# Recognition of a Clostridium DUF1659 protein by an antibody Fv

The target was a DUF1659 domain-containing protein from Clostridium.

Target sequence: MAKSTNIKSSLFLKYHLGQDDKGKEVYKTQTFNNVRTAAADEDIYSVGMALGSLLPDPIVEIFRKNVHLLTEN

Starting Fv, with each chain numbered sequentially: VH: QVQLQESGPGLVKPSETLSVTCTVSGGPVISPNIVLGWIRQPPGKGLEWIGSILSSILDEYNPSLKSRVTISVDTSKNQFSLKLSSVTAADTAVYYCARELLLIPGKPIPIKPEDLYHWGQGTLVTVSS VL: DIQMTQSPSTLSASVGDSVTITCRASQSINNRLAWYQQKPGKAPKLLIYKASNLYSGVPSRFSGSGSGTEFTLTISSLQPDDFATYYCQQDRTLSWTFGQGTKLEIK

Every structure here was computed, and every verdict on binding rests on a modelled interface rather than a measurement.

## 1. Heavy-chain I57Y and light-chain N30L

This pair of swaps was predicted to impair binding. In CDR-H2, I57 had made a backbone-to-backbone hydrogen bond with target R36 and rested against target A39, D43 and V47. Tyrosine kept that bond and added one to D43, but lost V47. In CDR-L1, leucine met target P56 just as asparagine had. Heavy-chain L103 also lost its bond to target S53. The new polar contact apparently did not repay these losses, and the starting design remained the template.

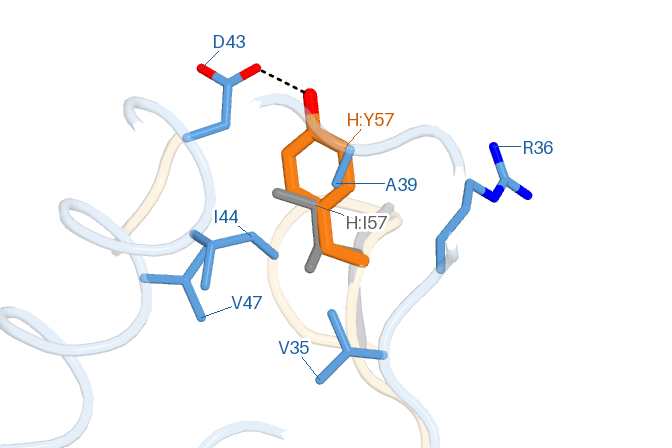
Heavy-chain I57Y near target R36, D43 and V47, with the old side chain gray, the new one orange and target residues blue. Throughout, dashed lines are the polar contacts of just the one model drawn; the text follows the consensus of the predictions, so the two can differ.

## 2. Heavy-chain S56T/L103E

Binding was predicted to improve, and this mutant became the template. Both positions kept their backbone hydrogen bonds, T56 in CDR-H2 to target R36 and E103 in CDR-H3 to target S53. The gains lay elsewhere: heavy-chain L58 reached target V35, heavy-chain L102 reached target L51, and light-chain N30 bonded to the backbone of target L54. The interface may have settled more closely, though neither swap could be credited alone.

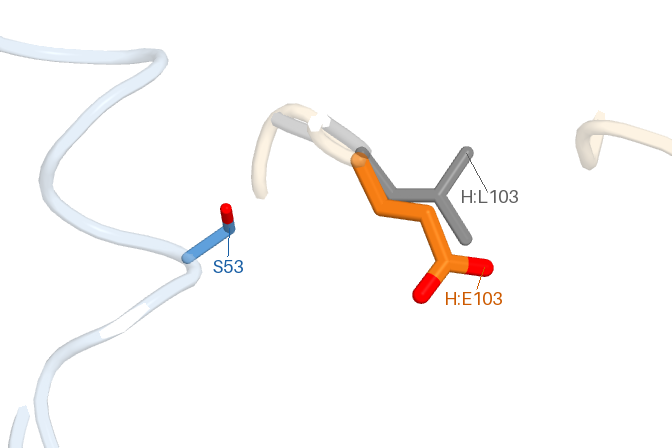
Heavy-chain L103E beside target S53.

## 3. Light-chain R32Q

The swap was computed to be unfavorable. Arginine in CDR-L1 had lain against target L54, whereas glutamine gave up that contact for a hydrogen bond to the backbone of target S53. Arginine's long stem can cover a hydrophobic neighbor, and this was probably worth more than the new bond.

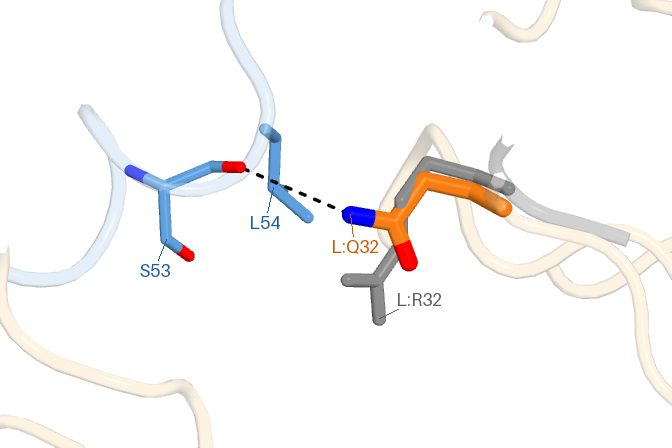
Light-chain R32Q with target S53 and L54.

## 4. Heavy-chain E100Q

Predicted binding was essentially unchanged, and the template was kept. Neither residue at this CDR-H3 position made lasting contact with the target, so removing the charge seemed to matter little.

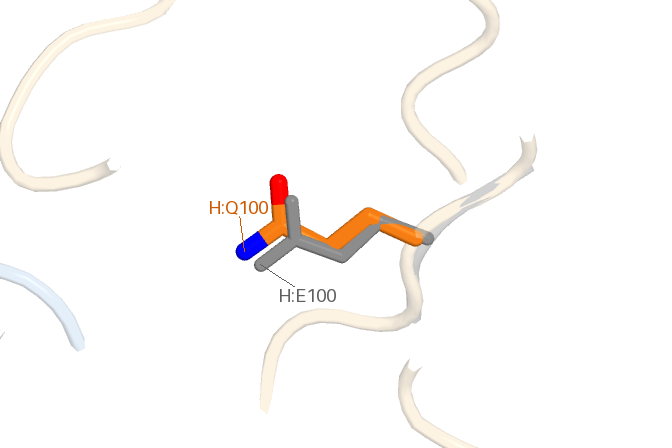
Heavy-chain E100Q, with no target residue near enough to draw.

## 5. Heavy-chain L54W/T56F

Together these swaps were predicted to impair binding severely. In the template's CDR-H2, L54 had fitted against V47 and L51 of the target helix, and T56 had made a backbone bond to target R36. The mutant could not be placed reliably on the target. Two bulky rings may have crowded this loop, but their separate effects were unknown.

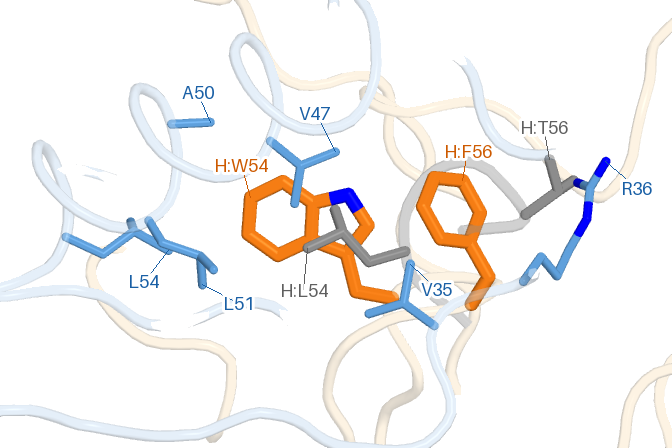
Heavy-chain L54W/T56F with target R36, V47 and L51.

## 6. Heavy-chain V35L

This swap was computed to be roughly neutral and was not retained. The CDR-H1 position had no persistent target contact with either side chain. Light-chain L94 gained contacts with target F32 and L51, while light-chain N30 lost its bond to target L54, changes that may have offset each other.

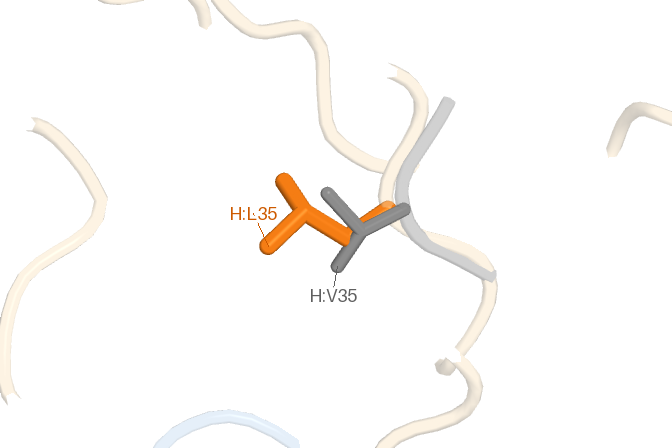
Heavy-chain V35L, with no target residue within drawing range.

## 7. Light-chain R32G

Glycine here was predicted to impair binding. The arginine's contact with target L54 vanished, heavy-chain L102 also lost L54, and light-chain N30 let go of target L54 and P56. Together with the glutamine mutant, this suggested that a long side chain at light-chain position 32 helped enclose the target leucine.

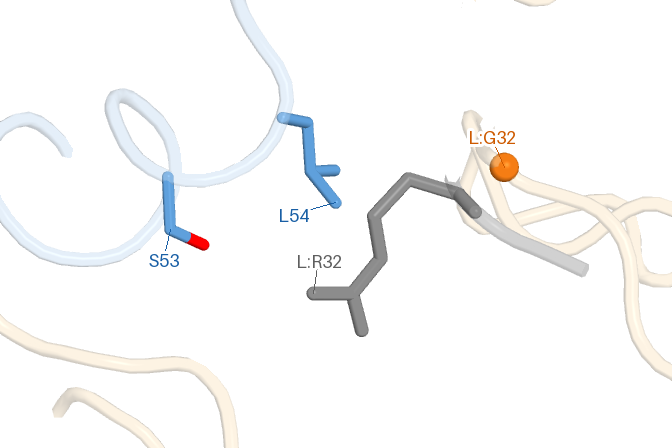
Light-chain R32G next to target S53 and L54.

## 8. Heavy-chain L58F/I104L

The combination was computed to be unfavorable. In CDR-H2, L58 had touched target F32 and V35, while phenylalanine kept F32 but exchanged V35 for N33. In CDR-H3, leucine preserved the contact of I104 with target A50, and heavy-chain P105 gained target M49. Moving from a nonpolar neighbor to a polar one may have suited the ring poorly, although the contacts gave no clear cause.

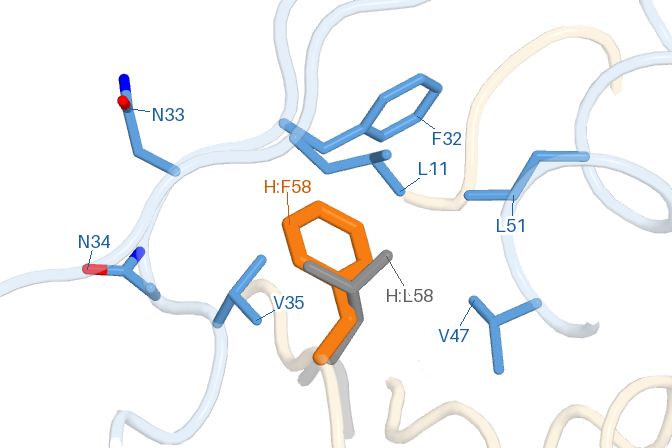
Heavy-chain L58F among target F32, N33 and V35.

## 9. Heavy-chain L102V and light-chain R32S

A large loss of binding was predicted. Heavy-chain L102 in CDR-H3 had covered target A50, L51 and L54, and light-chain R32 had also met L54. With both shortened, modelling found no dependable arrangement of the complex. Withdrawing two partners from the same hydrophobic patch was a plausible reason.

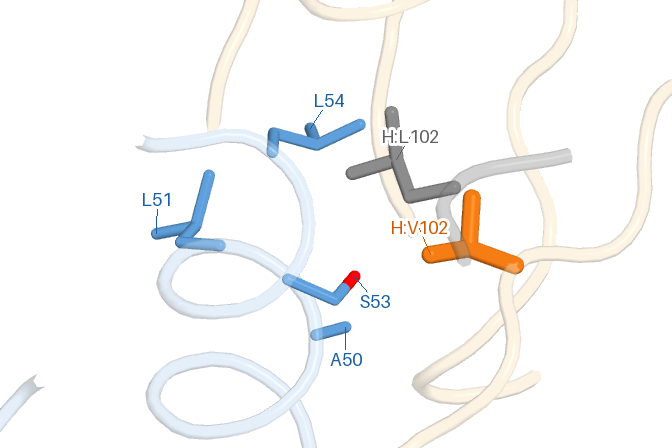
Heavy-chain L102V facing target A50, L51 and L54.

## 10. Heavy-chain L58R and light-chain N30G

These swaps were computed to be strongly unfavorable. Heavy-chain L58 had sat against target F32 and V35, and light-chain N30 had bonded to the backbone of target L54 and touched P56. The mutant's position on the target was uncertain. A charge among nonpolar residues, the loss of the asparagine side chain, or both could have been responsible.

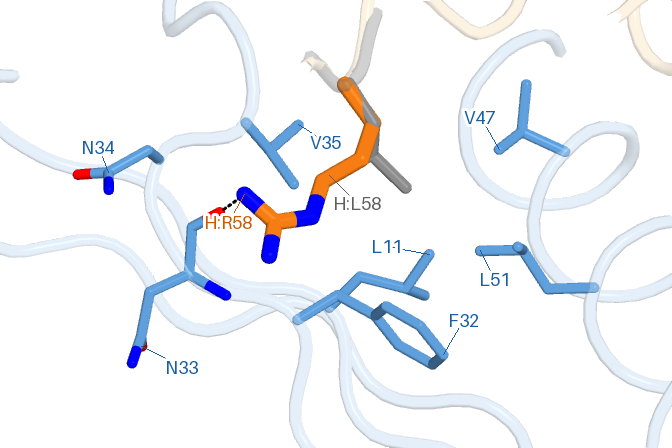
Heavy-chain L58R near target F32, V35 and L51.

## 11. Heavy-chain L102Y/E103K

The mutant was predicted to bind less well than the template. Tyrosine retained target A50 and L54 but lost L51. Lysine only grazed target A50 and S53, without the backbone bond that glutamate had made to S53, and light-chain R92 lost its bond to target L54. The larger ring or the reversed charge may have shifted CDR-H3 along the helix.

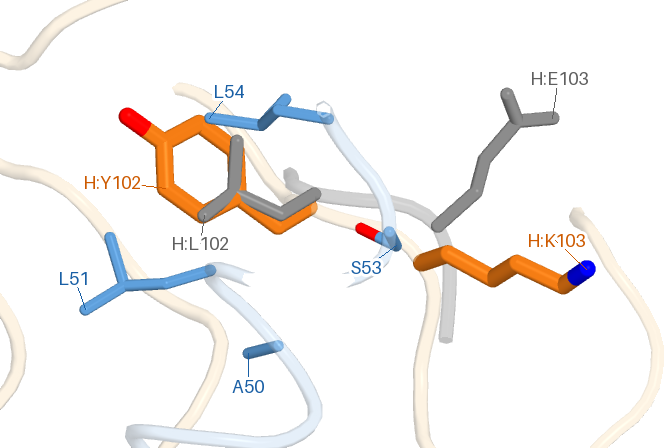
Heavy-chain L102Y/E103K along target A50, L51, S53 and L54.

## 12. Heavy-chain P105L

This single swap was computed to be favorable and entered the template. Proline in CDR-H3 had merely brushed target M49 and S53. Leucine nestled against target M49, G52, S53 and I59 and formed a backbone-to-backbone hydrogen bond with M49. Unlike proline, leucine has a backbone NH to donate, and its side chain reaches farther. These gains apparently outweighed the loss of contacts from heavy-chain L102 to target L51, heavy-chain I104 to target A50, and light-chain N30 to target L54.

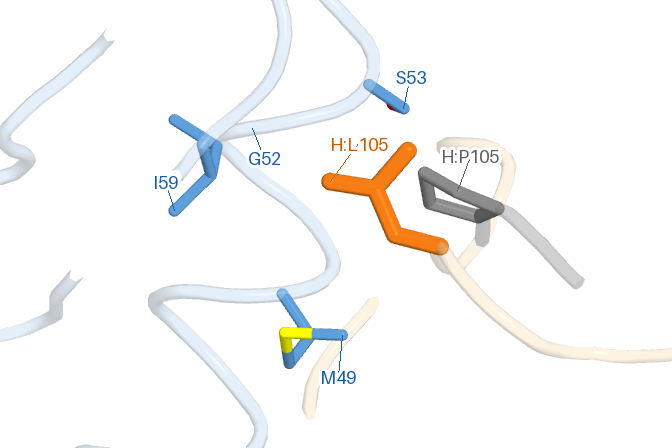
Heavy-chain P105L with target M49, G52, S53 and I59.

## 13. Heavy-chain L58P and light-chain R92H

The pair was predicted to impair binding greatly. Heavy-chain L58 had contacted target F32 and V35, while R92 in CDR-L3 had bonded to target Q30 and leaned on L54. No trustworthy bound structure emerged. Proline might have distorted CDR-H2, and histidine might have lacked arginine's reach.

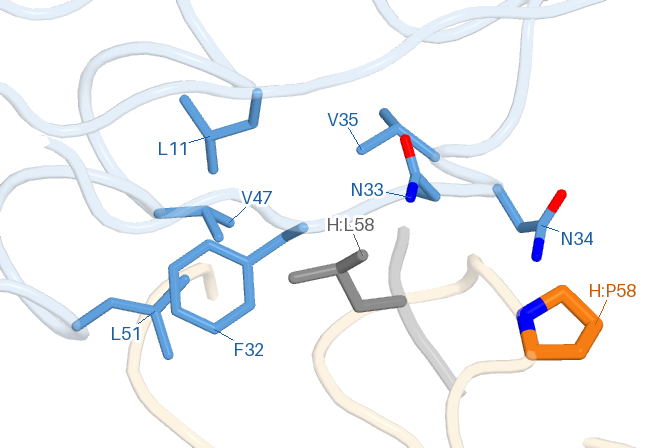
Heavy-chain L58P, overlaid on the earlier design's pose, with target F32 and V35.

## 14. Heavy-chain S55G/T56G

Two glycines were predicted to improve binding, and both were carried forward. Position 55 stayed in marginal contact with target V47, while position 56 lost its backbone bond to target R36. Their neighbors gained: heavy-chain I57 reached target I44, heavy-chain L58 exchanged target V35 for L51, and heavy-chain D59 formed a backbone-to-backbone bond with target N34. Glycine permits turns that other residues resist, so CDR-H2 may have been freed to lie more snugly.

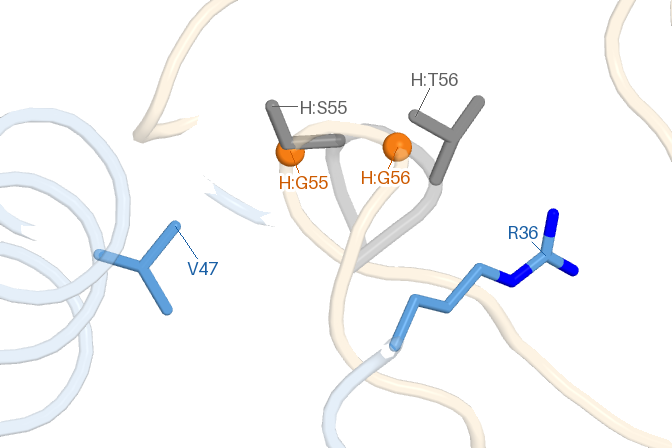
Heavy-chain S55G/T56G near target R36 and V47.

## 15. Heavy-chain I53S/L58G

These CDR-H2 swaps were computed to be unfavorable. Serine lost the faint contact of I53 with target R36. L58 had bridged target F32, V47 and L51, whereas glycine only skimmed target N34, V35 and R36. Heavy-chain G56 gained a backbone bond to R36 as heavy-chain I71 lost one, and light-chain R92 lost its bond to target L54. Small gains at target L51 and P56 probably could not replace the missing leucine.

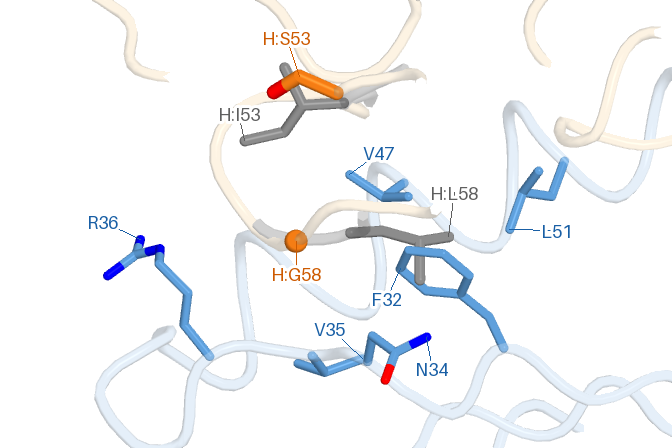
Heavy-chain I53S/L58G with target F32, R36, V47 and L51.

## 16. Heavy-chain N33Y/L102I

Predicted binding fell with this mutant. Tyrosine in CDR-H1 pressed against target A50, which asparagine had scarcely reached, while I102 lost A50 and kept L54. Heavy-chain I104 lost target M49, and heavy-chain L105 lost both its bond to M49 and its contact with G52. Either the new ring or isoleucine's branching near the backbone could have displaced CDR-H3.

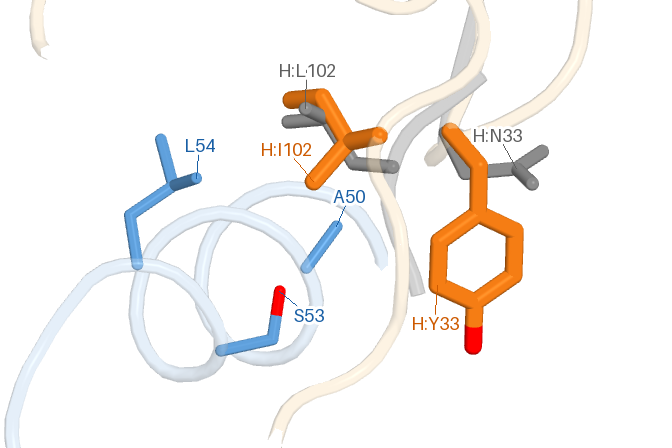
Heavy-chain N33Y/L102I beside target A50, S53 and L54.

## 17. Heavy-chain I104L and light-chain D91N

No appreciable change in binding was predicted, so the template stood. Heavy-chain L104 kept target M49 and added A50, while light-chain position 91 in CDR-L3 remained at the fringe of target L54. Heavy-chain L58 regained target V35, and light-chain R32 bonded to the backbone of target S53. The contacts did not explain why these additions brought no benefit.

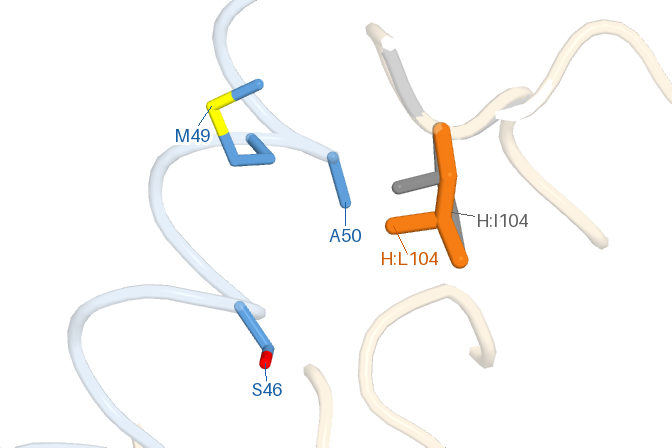
Heavy-chain I104L with target S46, M49 and A50.

## What the predictions favor

The best design was mutant 14, which carried heavy-chain S55G/S56G/L103E/P105L and the original light chain. It had a confidently modelled interface and was predicted to bind far better than the starting Fv.

Final sequence: VH: QVQLQESGPGLVKPSETLSVTCTVSGGPVISPNIVLGWIRQPPGKGLEWIGSILGGILDEYNPSLKSRVTISVDTSKNQFSLKLSSVTAADTAVYYCARELLEILGKPIPIKPEDLYHWGQGTLVTVSS VL: DIQMTQSPSTLSASVGDSVTITCRASQSINNRLAWYQQKPGKAPKLLIYKASNLYSGVPSRFSGSGSGTEFTLTISSLQPDDFATYYCQQDRTLSWTFGQGTKLEIK

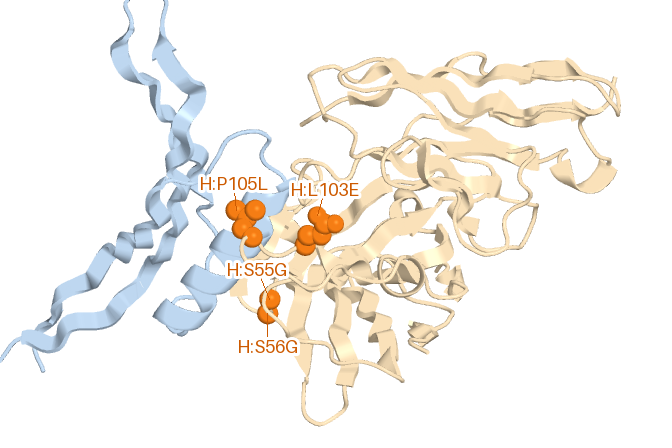
The final complex, with the target pale blue, the binder pale orange and side chains that differ from the start as orange spheres.

The predictions favored nonpolar cover along the target's helical surface from D43 to L54. Heavy-chain P32, L54, I57 and L58 shared target V47, with L58 also reaching F32 and L51. Heavy-chain L102 and light-chain R32 covered target L54, and light-chain L94 met L51. Leucine at heavy-chain 105, against target M49, G52, S53 and I59, was the only gain isolated to one swap.

Polar recognition ran largely through backbone bonds: heavy-chain I57 and framework I71 to target R36, D59 to target N34, E103 to target S53, L105 to target M49, and light-chain R92 to target L54. Heavy-chain D59 also formed a salt bridge with target R36. Paired glycines at heavy-chain 55 and 56 appeared to help CDR-H2 fit.

The models argued against shortening light-chain R32, crowding CDR-H2 with aromatic rings, or trading hydrophobic contact for a lone hydrogen bond. They also favored keeping leucine at heavy-chain 58 and 102, where every replacement fared worse, although always alongside a second swap.